Shaping a minibinder against PXO1-73

A phenylalanine sits on a helix of our target, the Bacillus protein PXO1-73, with a leucine one turn away and a histidine close by. Every structure and outcome described here was predicted by computation, and none was measured.

The target sequence was: MGDLIGDIFGGILMSIPSKKEKMIRKNFKLLKNETWFKEIEQRYGRLMLFNHSIREFVKKEDLEAILKDVKKTNEFRYELEGILKQEKI

The 82-residue binder began as: SKEIEKEVYKEVERLYKLAYNSMPKSEKKAFKKFYPKFLKLVKKFLKKGEELQEKFLNVLKSLYEPPPPGFFKDVYQFLQQQ

Co-folded model of the target and the binder:
């Protein structure tokens, strides 16, 4: 019955994401499995996920590979925190 | 504050118009029908305090292009969970 808020958006194009939106949604799912990302979400609040600069930053085709490399993950994390400070989230 | 709330509503309306004008004609009617329900949740959310009002406003102001498809759906779902 309340099978998701999707009933409000069912059948409309806004419920069919573009390639770039699918990538952003996929990448946020990958990030939410990271303990350090959950800590960032707690610090800044979940509203950060709707910020334009954050969403543009997480649009990365290779994020899955980045997250498998500790050094690249640390670089990604550092850059993300810089954007969060710059945006005054 | 009432000033921040007014700014939030102004920004929400700006983003609504950008999205409405950019979407296919076949979707405009449903989106227009949805918008009052979205505003109702925004109003409820804004009662939670000035800090959340400011954070929400900053998110809205960060968006200067038509919101991507599904943006309002994702925000609506977030607001429902608050």
């Amino acid at each position: 019955m309340g099978d998701l808020i999707g009933d409000i958006f069912g059948g409309i194009l806004m419920s069919i994401p573009s390639k770039k939106e699918k990538m952003i949604r996929k990448n946020f799912k990958l990030l939410k499995n990271e303990t350090w990302f959950k800590e960032i979400e707690q610090r800044y609040g979940r509203l950060m996920l709707f910020n334009h600069s954050i969403r543009e930053f997480v649009k990365k085709e290779d994020l899955e590979a980045i997250l498998k490399d500790v050094k690249k993950t640390n670089e990604f994390r550092y850059e993300l925190e810089g954007i969060l400070k710059q945006e005054k989230i | 504050s009432k000033e921040i709330e007014k700014e939030v509503y102004k920004e929400v309306e700006r983003l609504y118009k950008l999205a409405y004008n950019s979407m296919p004609k076949s979707e405009k009617k449903a989106f227009k029908k949805f918008y009052p329900k979205f505003l109702k949740l925004v109003k409820k959310f804004l009662k939670k305090g000035e800090e959340l009002q400011e954070k929400f406003l900053n998110v809205l102001k960060s968006l200067y292009e038509p919101p991507p498809p599904g943006f309002f759906k994702d925000v609506y779902q977030f607001l429902q969970q608050q």

Each variant was made from the best design so far, the template, and all replacements were in the binder.

We begin with E27D/F45Y/D74E. The starting design had no reliable placement on the target, so the old residues had no contacts to assign. Predicted affinity stayed about the same. These conservative replacements left the placement unresolved and were not kept.

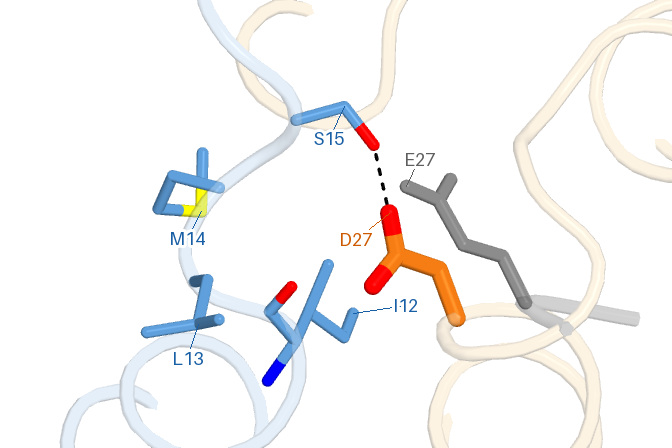
E27D near target I12, L13, M14 and S15, with the old side chain gray, the new one orange and target residues blue. Here and below, any dashes link polar atoms that lie close in one sampled model; the description keeps to bonds found in a majority of the models.

F31W/G70W/V75I enlarged three side chains of that same unplaced design. Predicted affinity was higher, and this became the template. W31 now lay against target F9, loop residue W70 against target S15, P17 and E21, and I75 against that helical phenylalanine, target F50. Added nonpolar surface probably helped seat the binder, though no single replacement can take the credit.

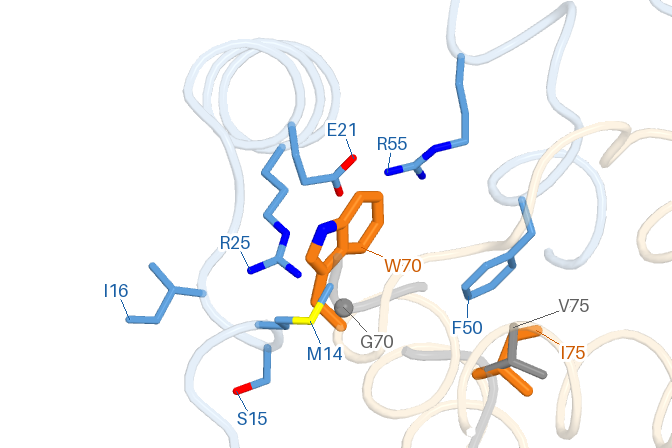
G70W and V75I with target S15, E21 and F50.

Next came E27R/K55V/F72W. E27 had touched target I12 and hydrogen-bonded to the backbone of L13, K55 had bonded to the backbone of target Y44, and F72 had grazed target F9. The modelled interaction got much weaker, with no dependable pose. Valine cannot replace lysine's side-chain hydrogen bond, which may be part of the reason.

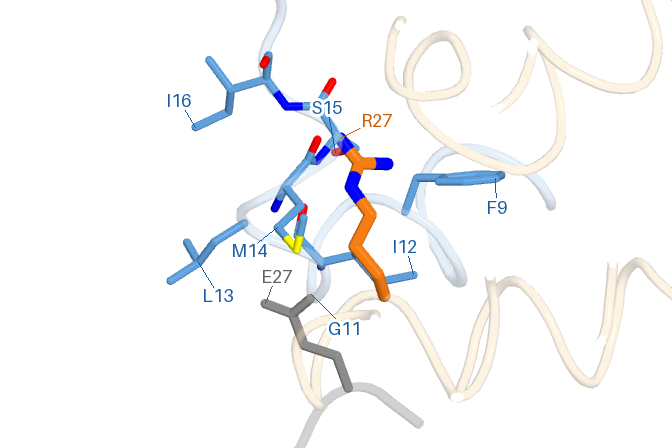
E27R, laid onto the template's pose, near target I12 and L13.

In A30N/W31L/P69L/K73W, the old residues all met the target's N-terminal stretch: A30 at I12, W31 at F9, P69 at F9, I12, M14 and S15, and K73 at I5 and F9. Predicted affinity hardly moved, and the template stayed. The binder shifted, L31 lost contact, L69 and W73 met target I12, and N30 bonded to the backbone of target G11. Gains, including packing on target H52, may have offset losses.

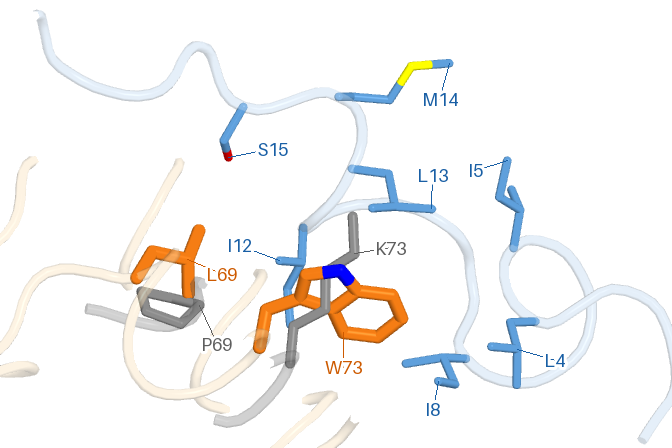
P69L and K73W with target I5, I12 and M14.

S22V/K55W/S62T/F78G replaced S22, which brushed target M14, and K55 and S62, which bonded to the target backbone at Y44 and H52. F78 had rested on target L47 and F50. Predicted affinity was far lower, and the binder could not be placed with confidence. Losing the ring or the lysine's bond could each have contributed.

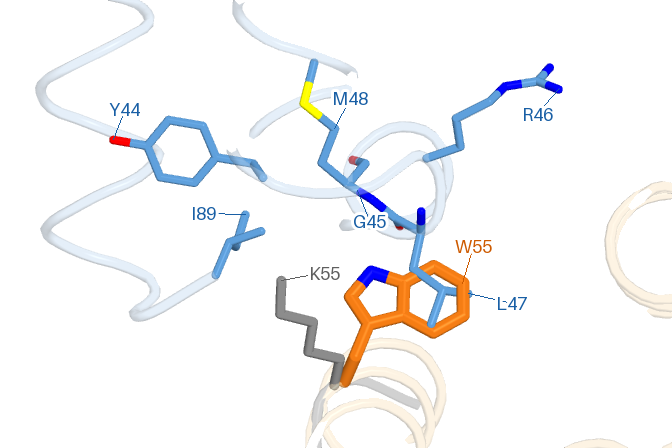
K55W, laid onto the template's pose, near target Y44, R46 and L47.

F78I changed only that ring, in the binder's fourth helix, beside target L47 and F50. The modelled interaction weakened sharply, leaving no trustworthy pose. Isoleucine is hydrophobic too, so this patch seems to need the reach or flat face of phenylalanine.

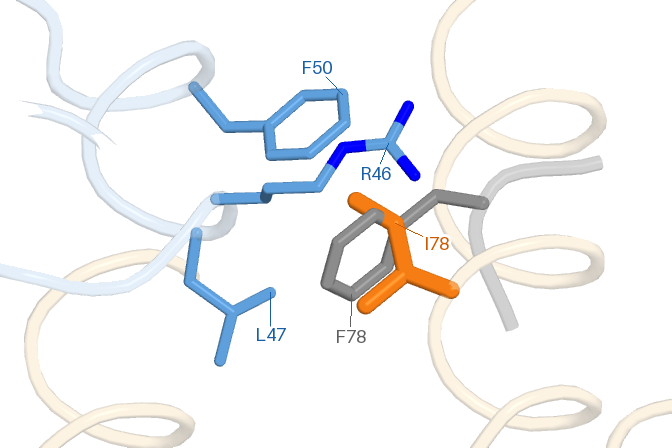
F78I with target R46, L47 and F50.

W31F/Y64E/W70G/I75V restored three starting residues at positions facing target F9, S15, P17, E21 and F50, and replaced Y64, which leaned on target H52. Predicted affinity was lower. The placement became uncertain again, consistent with the larger side chains having helped, although Y64E clouds the comparison.

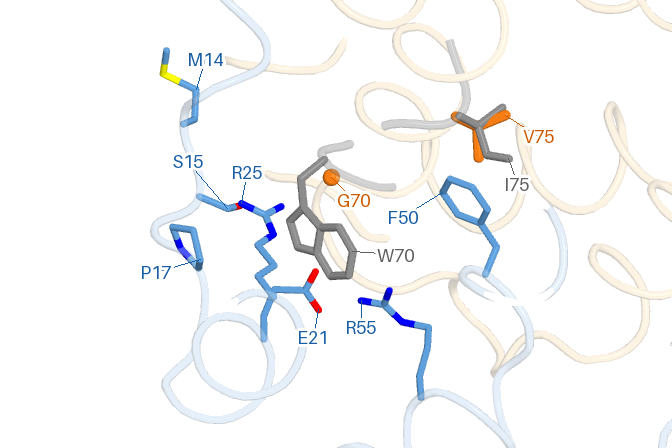
W70G and I75V with target S15, P17, E21 and F50.

L63Y altered a loop leucine that had no consistent target contact. The modelled interaction got much stronger, and this became the template. Y63 lay against target H52 and hydrogen-bonded to the backbone of target F50. Tyrosine probably suited the spot by offering both a ring for packing and a hydroxyl for bonding.

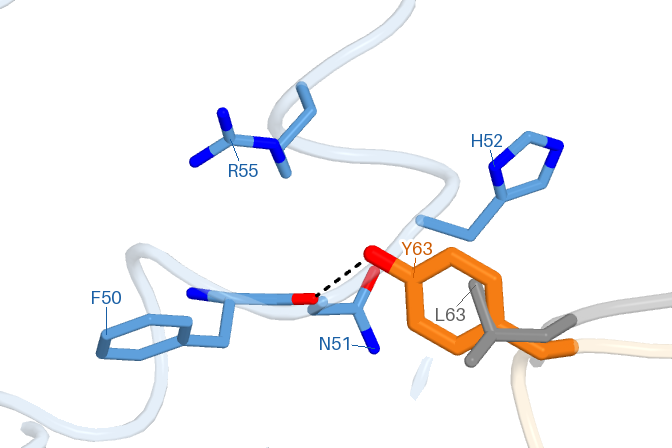
L63Y with target F50, N51 and H52.

Then came K55F/V59I/Y63N/W70Y. K55 and Y63 had bonded to the target backbone at Y44 and F50, V59 had touched target L47 and F50, and W70 target S15, E21 and R55. Predicted affinity fell steeply, and no clear pose remained. Removing the tyrosine at 63 is a plausible cause, but it was not isolated.

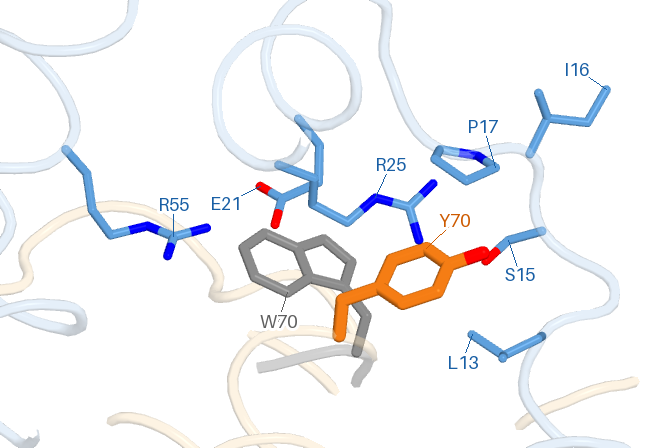
W70Y with target S15, E21 and R55.

In M23R/E27Q/F56V/N58L, M23 had lacked a steady partner, E27 had engaged target I12 and L13, F56 had touched target L47, and N58 had bonded to target N51 and the E87 backbone. The modelled interaction was essentially unchanged, so the template stayed. V56 still reached target L47, while the other new residues only skimmed the surface. The lost hydrogen bonds were perhaps dispensable, or balanced by new packing from binder F34, P68 and Y76.

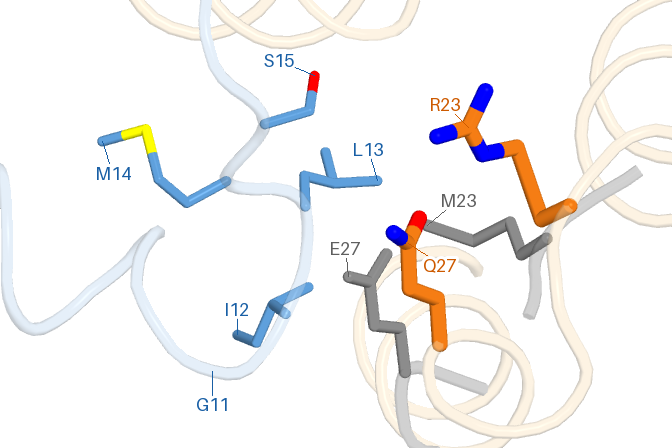
E27Q and M23R with target I12, L13 and S15.

F56M/V59I/Y63W/D74V changed three residues on the target's L47, F50 and H52 patch, plus D74, which formed a salt bridge with target R25. Predicted affinity dropped a long way. W63 kept the backbone bond and I59 its packing, but M56 scarcely reached target L47, and V74 traded the salt bridge for contact with target F50. The lost charge pair may have outweighed the added packing.

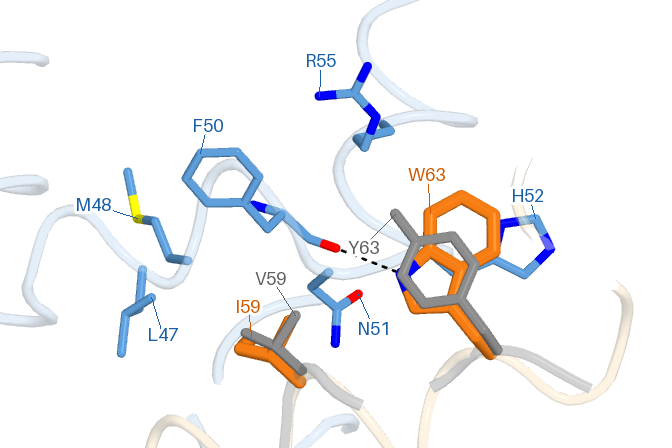
Y63W and V59I with target L47, F50, H52 and R55.

For E27W/F34I/S62T/F78M, the target partners had been I12 and L13 for E27, I5 and F9 for F34, H52 for S62, and R46, L47 and F50 for F78. The result was a much weaker modelled interaction. T62 kept its backbone bond, W27 lost the one to target L13, and I34 still met target F9. M78 reached only target L47, again suggesting that the ring mattered.

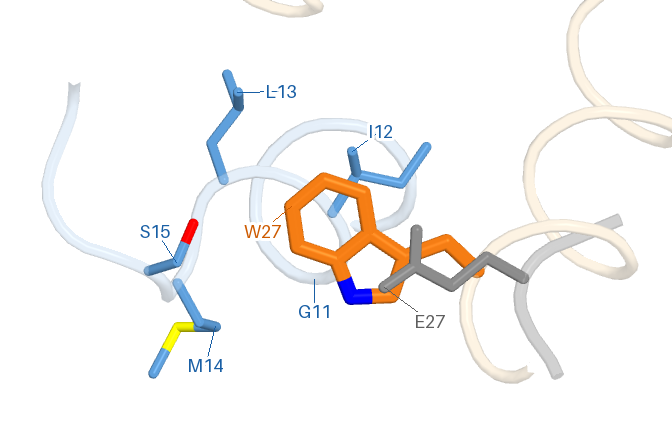
E27W with target I12, L13 and S15.

S62H/D74W/Y76W put larger side chains where S62 had bonded to the target H52 backbone, D74 had paired with target R25, and Y76 had touched target I5. Predicted affinity was much lower. With no reliable pose to inspect, crowding and loss of the salt bridge remain guesses.

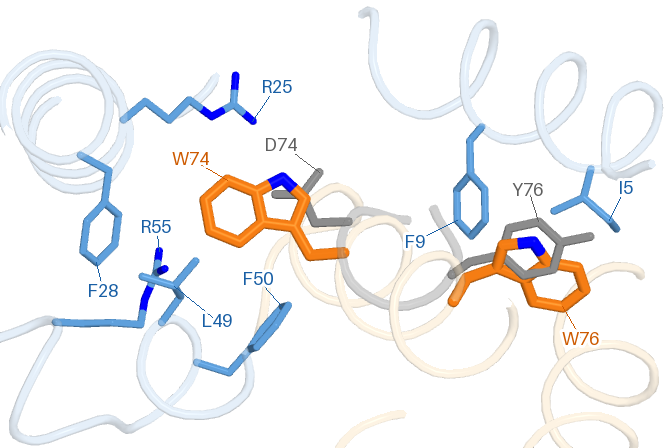
D74W and Y76W with target I5, F9, R25 and F50.

E27M/V59T/P69S/W70E involved E27 and P69, both on the target loop around I12, V59 on target L47 and F50, and W70 on target S15, E21 and R55. The modelled interaction got weaker. On the target, M27 kept only I12, T59 only F50 and E70 only E21, while S69 met L13. Thinner packing, and perhaps repulsion between the glutamates, could explain it.

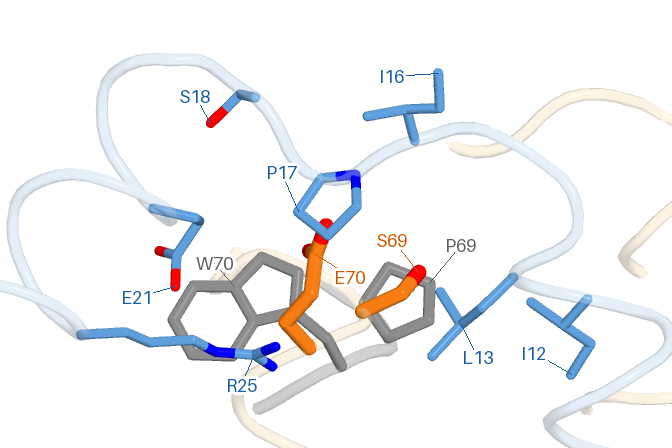
W70E and P69S with target I12, L13 and E21.

In W31L/E65G/W70N/K73Y, W31 and K73 had touched target F9, W70 had covered target S15, E21 and R55, and E65 had no lasting contact. Predicted affinity rose, giving a new template. In a shifted pose, N70 hydrogen-bonded to the target backbone at M14 and S15, and Y73 spread over target F9, I12 and M14. L31 and G65 had no steady partners. A better fit to the target loop is the likely reason, though credit belongs to the whole set.

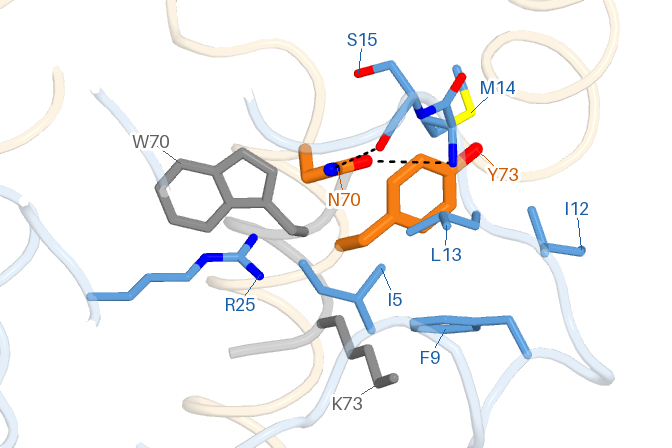
W70N and K73Y with target F9, I12, M14 and S15.

A30I/F71V/Y73L/Q77V replaced that tyrosine along with A30, F71 and Q77, which lightly touched target M14, F50 and L4, respectively. Predicted affinity came out lower. The binder shifted, I30 gained packing on the target loop, L73 moved to target G11 and S15, and N70 lost its bond to target S15. New contacts, including a salt bridge from binder K37 to target D7, apparently did not compensate.

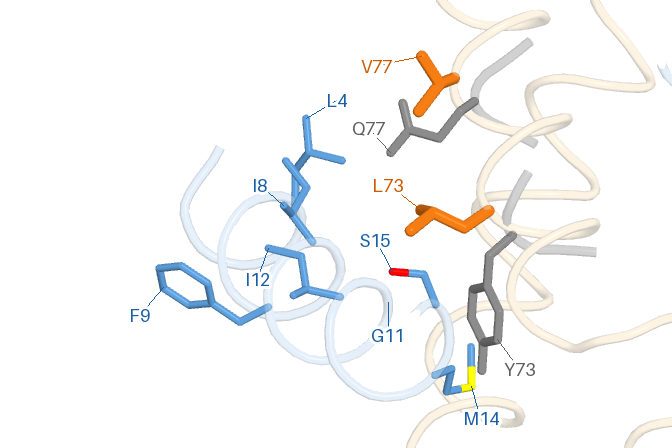
Y73L and Q77V with target L4, F9, I12 and M14.

The best design overall therefore carried F31L/L63Y/E65G/G70N/K73Y/V75I, with a confidently modelled interface and far higher predicted affinity than the start.

Its sequence was: SKEIEKEVYKEVERLYKLAYNSMPKSEKKALKKFYPKFLKLVKKFLKKGEELQEKFLNVLKSYYGPPPPNFFYDIYQFLQQQ

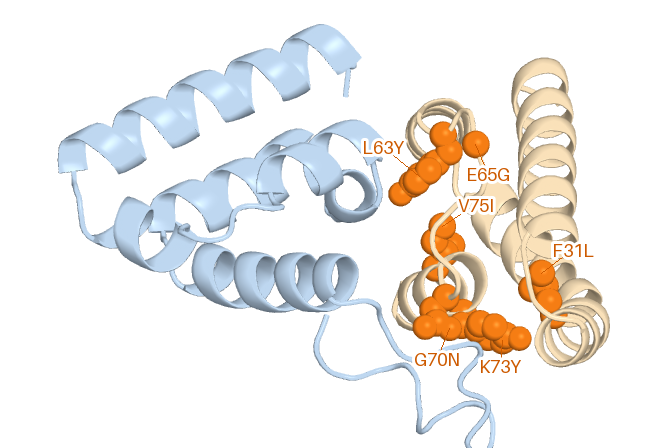
The final complex, with the target pale blue, the binder pale orange and side chains that differ from the start as orange spheres.

So what did this target want? Around target L47, F50 and H52, the predictions favored a phenylalanine at binder position 78 and a tyrosine at 63, the choices backed by single replacements, with hydrophobic V59 and I75 alongside. On the target loop from F9 to S15, they favored a combination including a small amide at 70 and an aromatic side chain at 73.

They also favored keeping binder K55 and S62 for backbone hydrogen bonds and an acid at 74 opposite target R25, though that evidence came from grouped replacements. The changes they counselled against were trading the ring at 78 for a nonaromatic side chain and giving up those polar contacts for hydrophobic bulk.